# Mutating an antibody Fv against Giardia U2 small nuclear ribonucleoprotein B

The binder covered a surface of U2 small nuclear ribonucleoprotein B from Giardia intestinalis formed by two helices, an adjoining loop and a short stretch of strand. Much of this surface was nonpolar, with an arginine near the end of one helix. All structures and binding effects described here were calculated, and none was measured.

Target sequence: MNMLERNGTILFSEIDDRLTSQQIREALFVACSSFGPVLRVSSNRKALRGKAFVVFLCFPDAVACAARLHGTSFLSASLNAQIV

Starting design: VH: EVKLHQSGAELVNPGASVKISCKAPGYTFSNHLMEWVKQRPGHGLEWIGEISSEFPYINYNEKFKDKATFTADTSSNTAYMQLSSLTSDDSAVYYCAKSYFKYWGQGTTVTVSS VL: DIELTQSPSSMYASLGERVTITCKASQDHTIFRNWFQQKPGKSPKTLIYHGDKLKDGVPSRFSGSGSGQDYSLIISSLEFEDMGIYYCLQWDPGSSTFGGGTKLELK

In silico complex, binder last:
Amino acid sequence: MNMLERNGTILFSEIDDRLTSQQIREALFVACSSFGPVLRVSSNRKALRGKAFVVFLCFPDAVACAARLHGTSFLSASLNAQIV
Amino acid sequence: EVKLHQSGAELVNPGASVKISCKAPGYTFSNHLMEWVKQRPGHGLEWIGEISSEFPYINYNEKFKDKATFTADTSSNTAYMQLSSLTSDDSAVYYCAKSYFKYWGQGTTVTVSS
Amino acid sequence: DIELTQSPSSMYASLGERVTITCKASQDHTIFRNWFQQKPGKSPKTLIYHGDKLKDGVPSRFSGSGSGQDYSLIISSLEFEDMGIYYCLQWDPGSSTFGGGTKLELK
Repeated sequence: MNMLERNGTILFSEIDDRLTSQQIREALFVACSSFGPVLRVSSNRKALRGKAFVVFLCFPDAVACAARLHGTSFLSASLNAQIV
Repeated sequence: EVKLHQSGAELVNPGASVKISCKAPGYTFSNHLMEWVKQRPGHGLEWIGEISSEFPYINYNEKFKDKATFTADTSSNTAYMQLSSLTSDDSAVYYCAKSYFKYWGQGTTVTVSS
Repeated sequence: DIELTQSPSSMYASLGERVTITCKASQDHTIFRNWFQQKPGKSPKTLIYHGDKLKDGVPSRFSGSGSGQDYSLIISSLEFEDMGIYYCLQWDPGSSTFGGGTKLELK
């Protein structure tokens, strides 16, 4: 039907610097998958230090995930989430 | 200490609607979800749902999705919950809460008369 | 839906006693655990938020502990002002769930 359904991308920032990229990706994948299908989780200690991207299949799921996780202590002292 | 201020007590007829307000400081209103909670006399706390002022996001507890409607007005830093088709089971104290239940409003008593 | 079983539903305890209130979740999916105290006619008062953070102004005799599906609120030495009803909350990615409450009364 609508195979061009808009993806949703979240930029998470303020992530704890002590976590490895693998720890960040695994934790974000598990938590974010509760909101809907996740296509990709990207993190990089160089270009994305303290940051990560999560791409959802469906935009509304990204919005729900960002809203529920923003400002929490998940992976952070105060996790920042924004829709990009 | 963050202060959440709710609208006053309501005495309403069965079948009517009521709208409860919850005002928060601007920095608090903009950054976190507004939570809504029901407490009937002698009963525990029930989560009704939440609304974001920052994201286009509303989430209702399935039990309340046909009862409660959330709106928000960012210009006045105020969230609203409307309860529709009131019955005696809706007589309760209703609370708002912010910052993942760190801060609570003072409560709004709704009494549905016959 | 996640079920949250709070126990006991009521209890009597003496001044100075160590009190433990427990919540058991049906699933280990929680991100946060919160604890609240409610006095008659008052709003709930937050004791513990974001899992383990003691809210400013809450006495240090209150603490949270536990992991996975089981967690507890501990009052290390009961004071007269600690009487009231206690609730736990489980905060999950998709929902929030309150425990049934524990009424704490003095012997």

Residues are numbered sequentially along each chain, without a standard antibody scheme. Binder residues are labelled heavy or light.

In the starting model, target R68 formed a salt bridge with heavy E50 and hydrogen bonds with the backbone of light D92, P93 and S95 in CDR-L3. Heavy L33, F55, P56 and Y57 lay along the target helix spanning V63 to R68. Heavy H32 and Y100, with light I31 and F32, met the loop that followed it.

## Trial 1: heavy F55N/Y100L and light W91H

Heavy F55N/Y100L with light W91H sent predicted binding sharply downward from the starting design. Heavy F55, in CDR-H2, had rested against target A66, A67, H70 and I83. Heavy Y100, in CDR-H3, had hydrogen-bonded to the backbone of target R68 and H70, and light W91 had covered target R68 and L69. The variant could not be placed reliably on the target. Losing three large aromatic side chains probably removed too much packing, although their separate contributions were unknown.

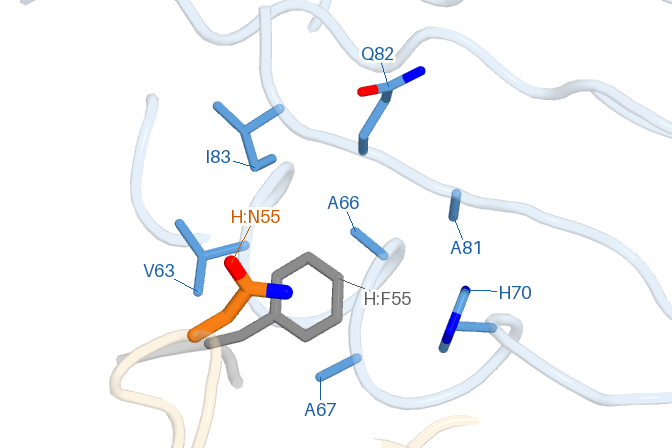
Heavy F55N overlaid on the earlier pose, with the old side chain in gray, the new one in orange and target residues, including A66, A67, H70 and I83, in blue. These views use one predicted model apiece and draw its polar contacts as dashes; some don't hold up in repeat predictions, and the text doesn't count them.

## Trial 2: heavy F55M and light D92Q/P93D

Applied to the starting design, heavy F55M with light D92Q/P93D was predicted to disfavor binding strongly. No dependable pose emerged. Methionine kept heavy position 55 hydrophobic but lacked the flat ring. Light P93 had nestled against target S34 and F35, and both light positions had bound target R68 through their backbone. Replacing proline with a charged, more flexible residue may have unsettled this loop, but any of the mutations could have contributed.

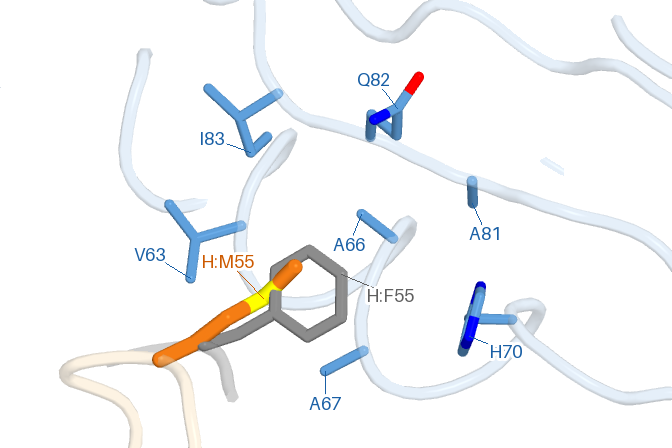
Heavy F55M beside target A66, A67, H70 and I83.

## Trial 3: heavy S52Q/Y100F

With heavy S52Q/Y100F, modelled binding deteriorated greatly relative to the starting design. The binding arrangement was again uncertain. Phenylalanine lacked the hydroxyl that heavy Y100 could offer to the target backbone at R68 and H70. Heavy S52 had made no lasting target contact, but a longer glutamine could have crowded CDR-H2. The trial did not distinguish these explanations.

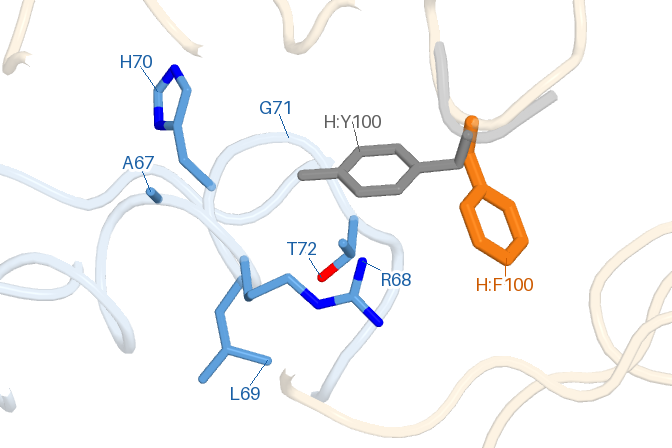
Heavy Y100F overlaid on the earlier pose, near target R68, H70, G71 and T72.

## Trial 4: light D92G

For light D92G, the direction of predicted binding was upward. Glycine kept the backbone hydrogen bond to target R68, so the aspartate side chain was unnecessary for that contact. Elsewhere, heavy H32 shifted from target G71 to A67, where it bonded to the backbone. Heavy Y100 gained packing on target G71 but lost its bond to the R68 backbone, and heavy L33 lost contact with R68. Glycine may have let CDR-L3 settle more comfortably around the arginine. This variant became the best design so far.

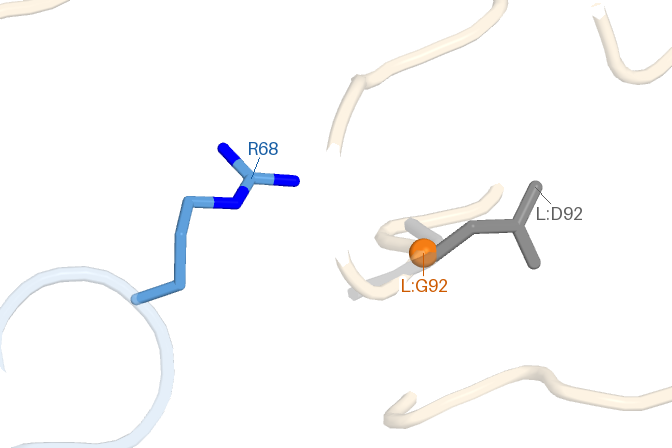
Light D92G beside target R68.

## Trial 5: light I31L

Applied to the best design so far, light I31L was roughly binding-neutral in the prediction. In CDR-L1, isoleucine had leaned on target L69 and F74, whereas leucine only grazed A31, F35 and L69. The looser contact carried no evident cost, suggesting that the exact shape of this hydrophobic side chain mattered little. The mutation was not retained.

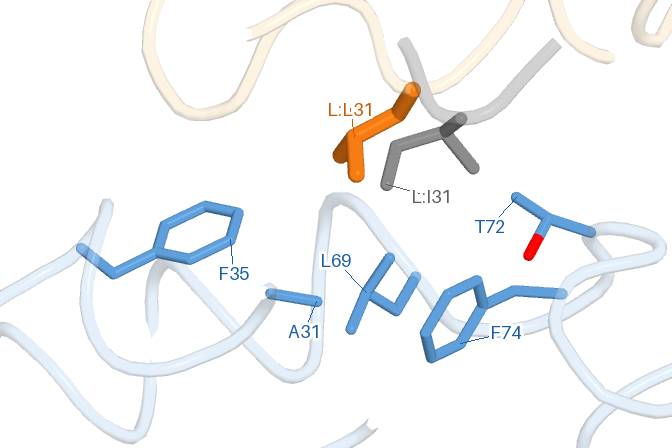
Light I31L among target A31, F35, L69 and F74.

## Trial 6: light G92I

With light G92I, computed binding fell far below that of the best design so far. Glycine had bonded to target R68 through its backbone, but the isoleucine variant had no trustworthy pose. A β-branched side chain takes up room and restricts backbone angles, and either effect could have disturbed the loop. Glycine stayed.

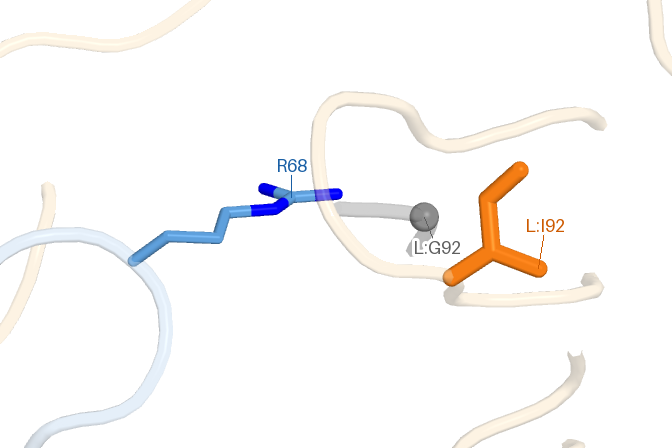
Light G92I next to target R68.

## Trial 7: light S95G

Light S95G moved predicted binding downward from the best design so far. Its backbone hydrogen bond to target R68 survived, but the heavy chain contacts shifted. Heavy H32 and Y100 lost their bonds to the backbone of target A67 and H70, respectively, while heavy H32 returned to G71 and heavy L33 gained packing on A67 and R68. Serine may have helped hold the loop in shape, and it was kept.

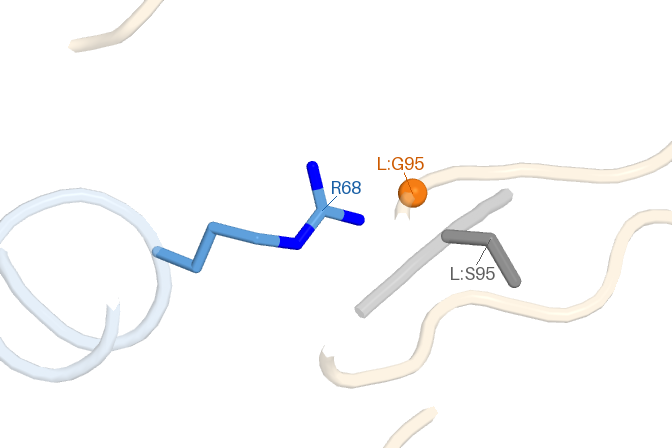
Light S95G alongside target R68.

## Trial 8: heavy S53T and light G94Y/S96M

Heavy S53T with light G94Y/S96M was predicted to disfavor binding heavily relative to the best design so far. Light G94 had only brushed target R68, whereas tyrosine packed against F35 and A64 and hydrogen-bonded to D61 and the F35 backbone. Heavy position 53 stayed clear of the target, and light position 96 remained at the fringe of R68. Among other shifts, heavy H32 lost its hold on target A67. The contacts did not readily explain so large a decline, and the set was discarded.

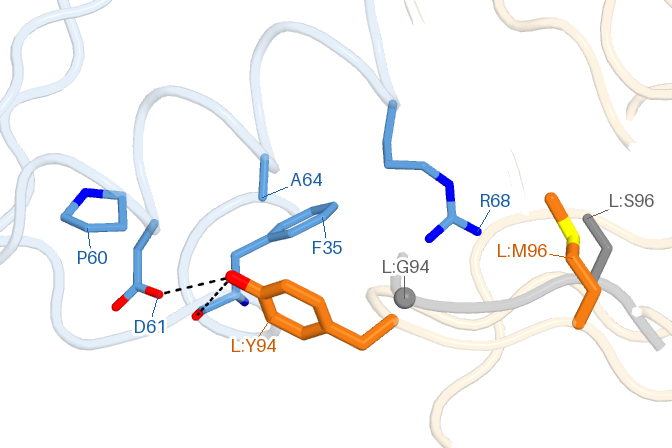
Light G94Y/S96M with target F35, D61, A64 and R68.

## Trial 9: light G92R

With light G92R, expected binding deteriorated severely from the best design so far. The variant had no well-defined pose. Arginine added bulk and positive charge where the glycine backbone had bonded to target R68, itself positively charged. Repulsion was possible, but the similar result with uncharged isoleucine suggested a shared problem of space or loop geometry. Glycine was again retained.

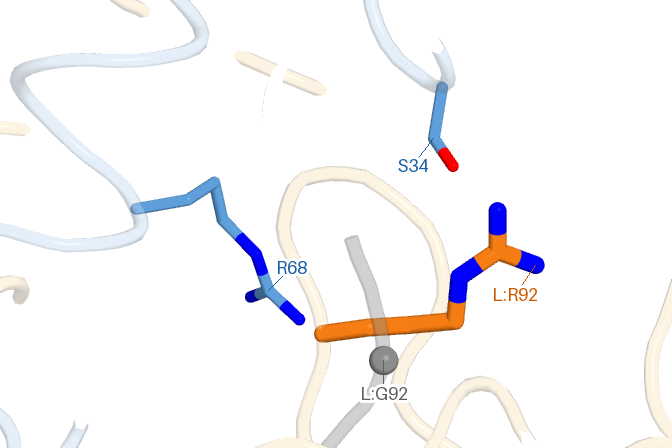
Light G92R overlaid on the earlier pose, near target S34 and R68.

## Trial 10: heavy S99Q and light S96M

For heavy S99Q with light S96M, predicted binding went steeply downward from the best design so far. Heavy S99 had made no persistent target contact, and light S96 had only skimmed target R68, yet the variant could not be positioned with confidence. Longer side chains may have crowded the CDR3 loops. Light S96M had now appeared in two unfavorable sets, though never alone, and both serines were kept.

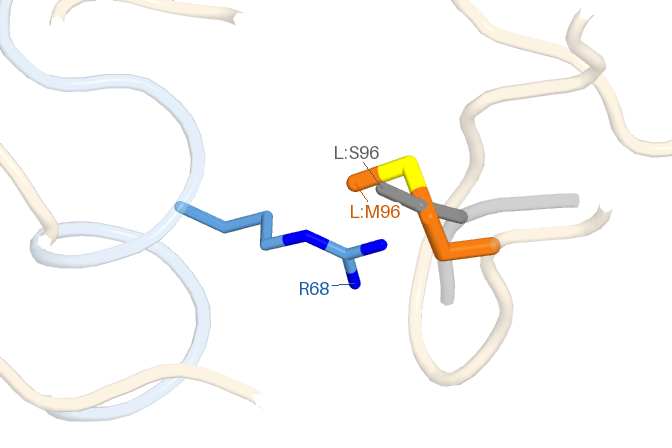
Light S96M near target R68.

## Trial 11: heavy N31S and light I31L

Applied to the best design so far, heavy N31S with light I31L had little effect on modelled binding. Heavy position 31 went from no stable contact to a glancing one with target H70, while light position 31 moved from target L69 and F74 to A31 and F35. Heavy L33 gained packing and heavy E54 bonded to target H70, but heavy H32 and light W91 lost bonds to the target backbone. These changes apparently balanced, and neither mutation was carried forward.

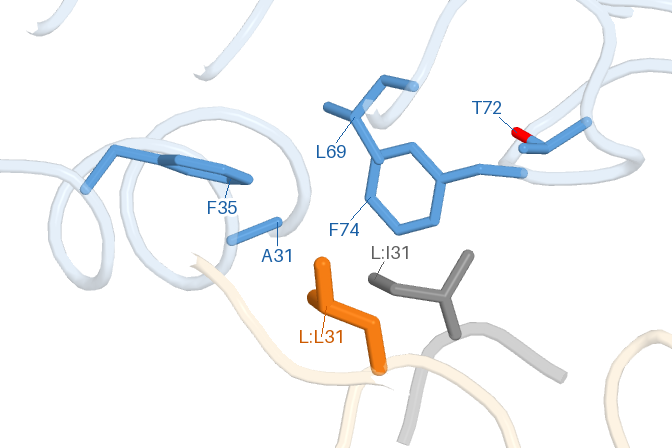
Light I31L with target A31, F35, L69 and F74.

## Trial 12: heavy E54K and light I31M/G94Y

With heavy E54K and light I31M/G94Y, predicted binding improved over the best design so far. Heavy K54 lay against target H70, which glutamate had hardly reached. Light M31 kept contact with target L69 and exchanged F74 for F35. Light Y94 again packed on target F35 and A64 and bonded to D61 and the F35 backbone, an arrangement suited to a nonpolar ring with a polar tip. Heavy F55 also reached target A81 and light H50 bonded to S73, although heavy H32 let go of A67.

No mutation could be credited alone. However, light Y94 was evidently compatible with a gain, which cast suspicion on its companions in trial 8. All three mutations entered the best design so far.

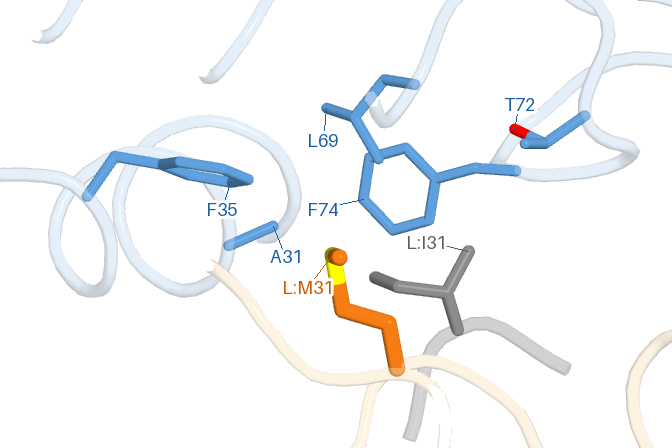
Light I31M among target A31, F35, L69 and F74.

## Trial 13: heavy F55L and light H50S/S95Q

Heavy F55L with light H50S/S95Q drove computed binding far downward from the best design so far. Heavy L55 still touched target A66 and A67 but no longer reached H70, A81 or I83, and heavy K54 also lost H70. Light S50, in CDR-L2, kept the hydrogen bond to target S73 without the histidine's packing on T72 and S73. Light Q95 preserved the backbone bond to target R68. Lost packing was a plausible cause, since these hydrogen bonds survived. The set was rejected.

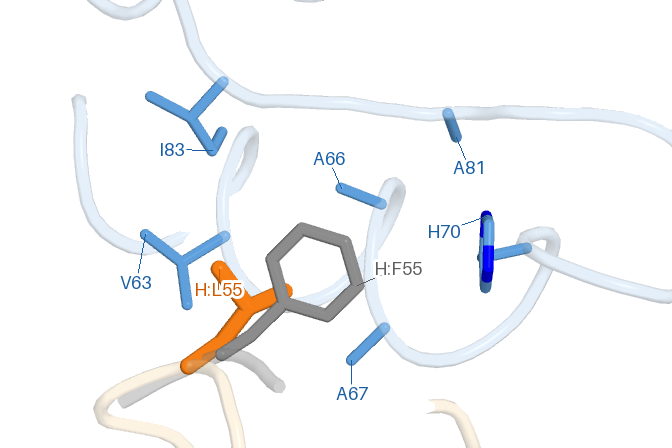
Heavy F55L facing target A66, A67, H70, A81 and I83.

## Trial 14: heavy H32Y and light M31L

Applied to the best design so far, heavy H32Y with light M31L was predicted to favor binding. In CDR-H1, histidine had made only slight contact with target G71, whereas tyrosine packed against it. Glycine leaves the backbone exposed, offering a surface on which a ring can lie. Light L31 kept target F35 but gave up L69. The tyrosine was the more obvious source of the gain, although it was not tested alone. Both mutations were carried forward.

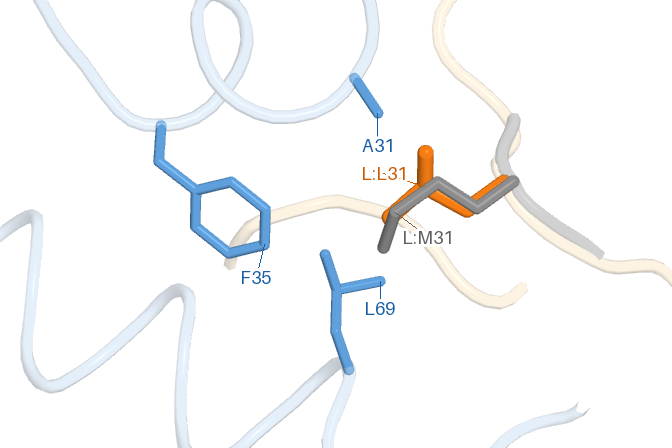
Light M31L beside target A31, F35 and L69.

## Trial 15: heavy Y57D

With heavy Y57D, modelled binding deteriorated drastically relative to the best design so far. Tyrosine had covered target V63, A64, A67 and R68. The aspartate variant adopted a different pose, in which the new residue bonded to target S42 and touched F53. A short, charged side chain was probably a poor match for the largely nonpolar helix face, even with an arginine nearby. Tyrosine was retained.

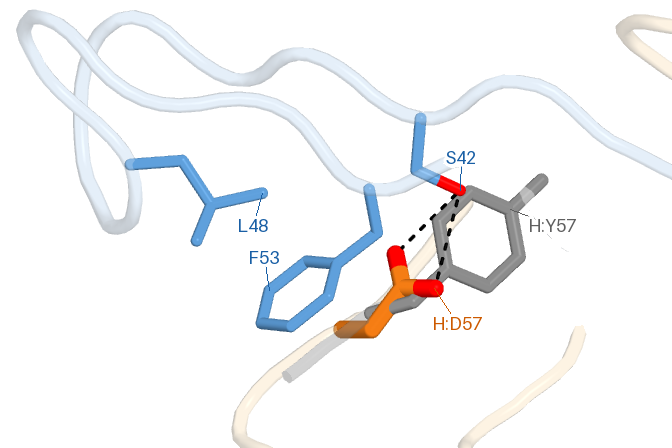
Heavy Y57D near target S42, L48 and F53, with the earlier binder overlaid on the new pose.

## Trial 16: heavy N31S/L33A

For heavy N31S/L33A, the predicted direction was strongly downward from the best design so far. Heavy position 31 only skirted target H70 with either residue. Heavy L33 had pressed against target A67 and R68, but alanine made no consistent contact, and light W91 lost its bond to the R68 backbone. Because heavy N31S had been tolerated in trial 11, shortening the leucine was the likelier cause. Neither mutation was kept.

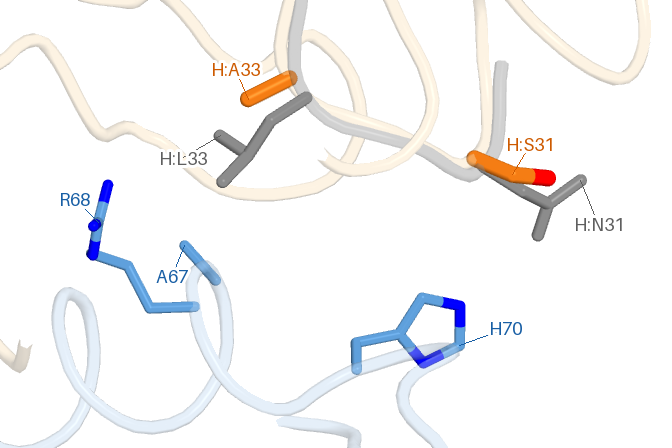
Heavy N31S/L33A near target A67, R68 and H70.

## The final design

The best design overall came from trial 14 and differed from the start by heavy H32Y/E54K and light I31L/D92G/G94Y. Its predicted binding was far better than that of the starting design, and its interface was modelled with confidence.

Final design: VH: EVKLHQSGAELVNPGASVKISCKAPGYTFSNYLMEWVKQRPGHGLEWIGEISSKFPYINYNEKFKDKATFTADTSSNTAYMQLSSLTSDDSAVYYCAKSYFKYWGQGTTVTVSS VL: DIELTQSPSSMYASLGERVTITCKASQDHTLFRNWFQQKPGKSPKTLIYHGDKLKDGVPSRFSGSGSGQDYSLIISSLEFEDMGIYYCLQWGPYSSTFGGGTKLELK

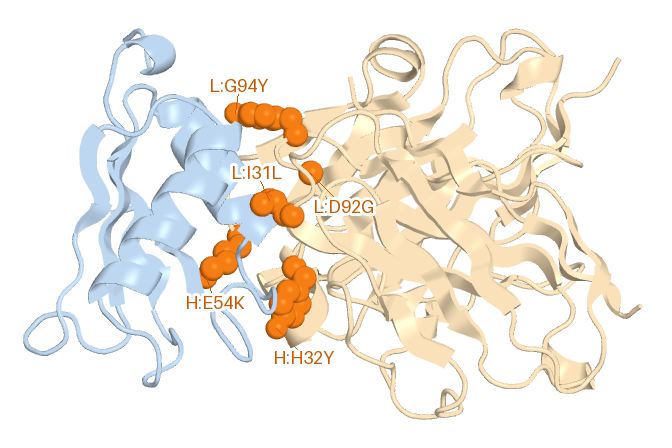
The final complex, with the target in pale blue, the binder in pale orange and the side chains that differ from the start as orange spheres.

## What this target wants from a binder

The predictions favored a binder that enclosed target R68. Heavy E50 supplied the countercharge, heavy L33 and light W91 packed against it, and light S96 and the backbone of light G92, P93 and S95 provided hydrogen bonds. Glycine was preferred at light 92, and serine over glycine at light 95.

Around this center, the favored designs covered nonpolar surface with aromatic rings: heavy Y57 on the helix face, heavy F55 between the helix and target I83, heavy Y32 over target G71, and light Y94 between target F35 and A64, with its hydroxyl available to D61. Heavy K54 and light H50 added packing along the target loop. Support for most of these choices came from combined mutations. Light 31 accepted several aliphatic side chains.

The predictions argued most directly against bulky residues at light 92 and aspartate at heavy 57. They also suggested caution in shortening heavy L33, replacing heavy F55 or Y100, or enlarging serines such as heavy S52, heavy S99 and light S96, even where these made little contact with the target.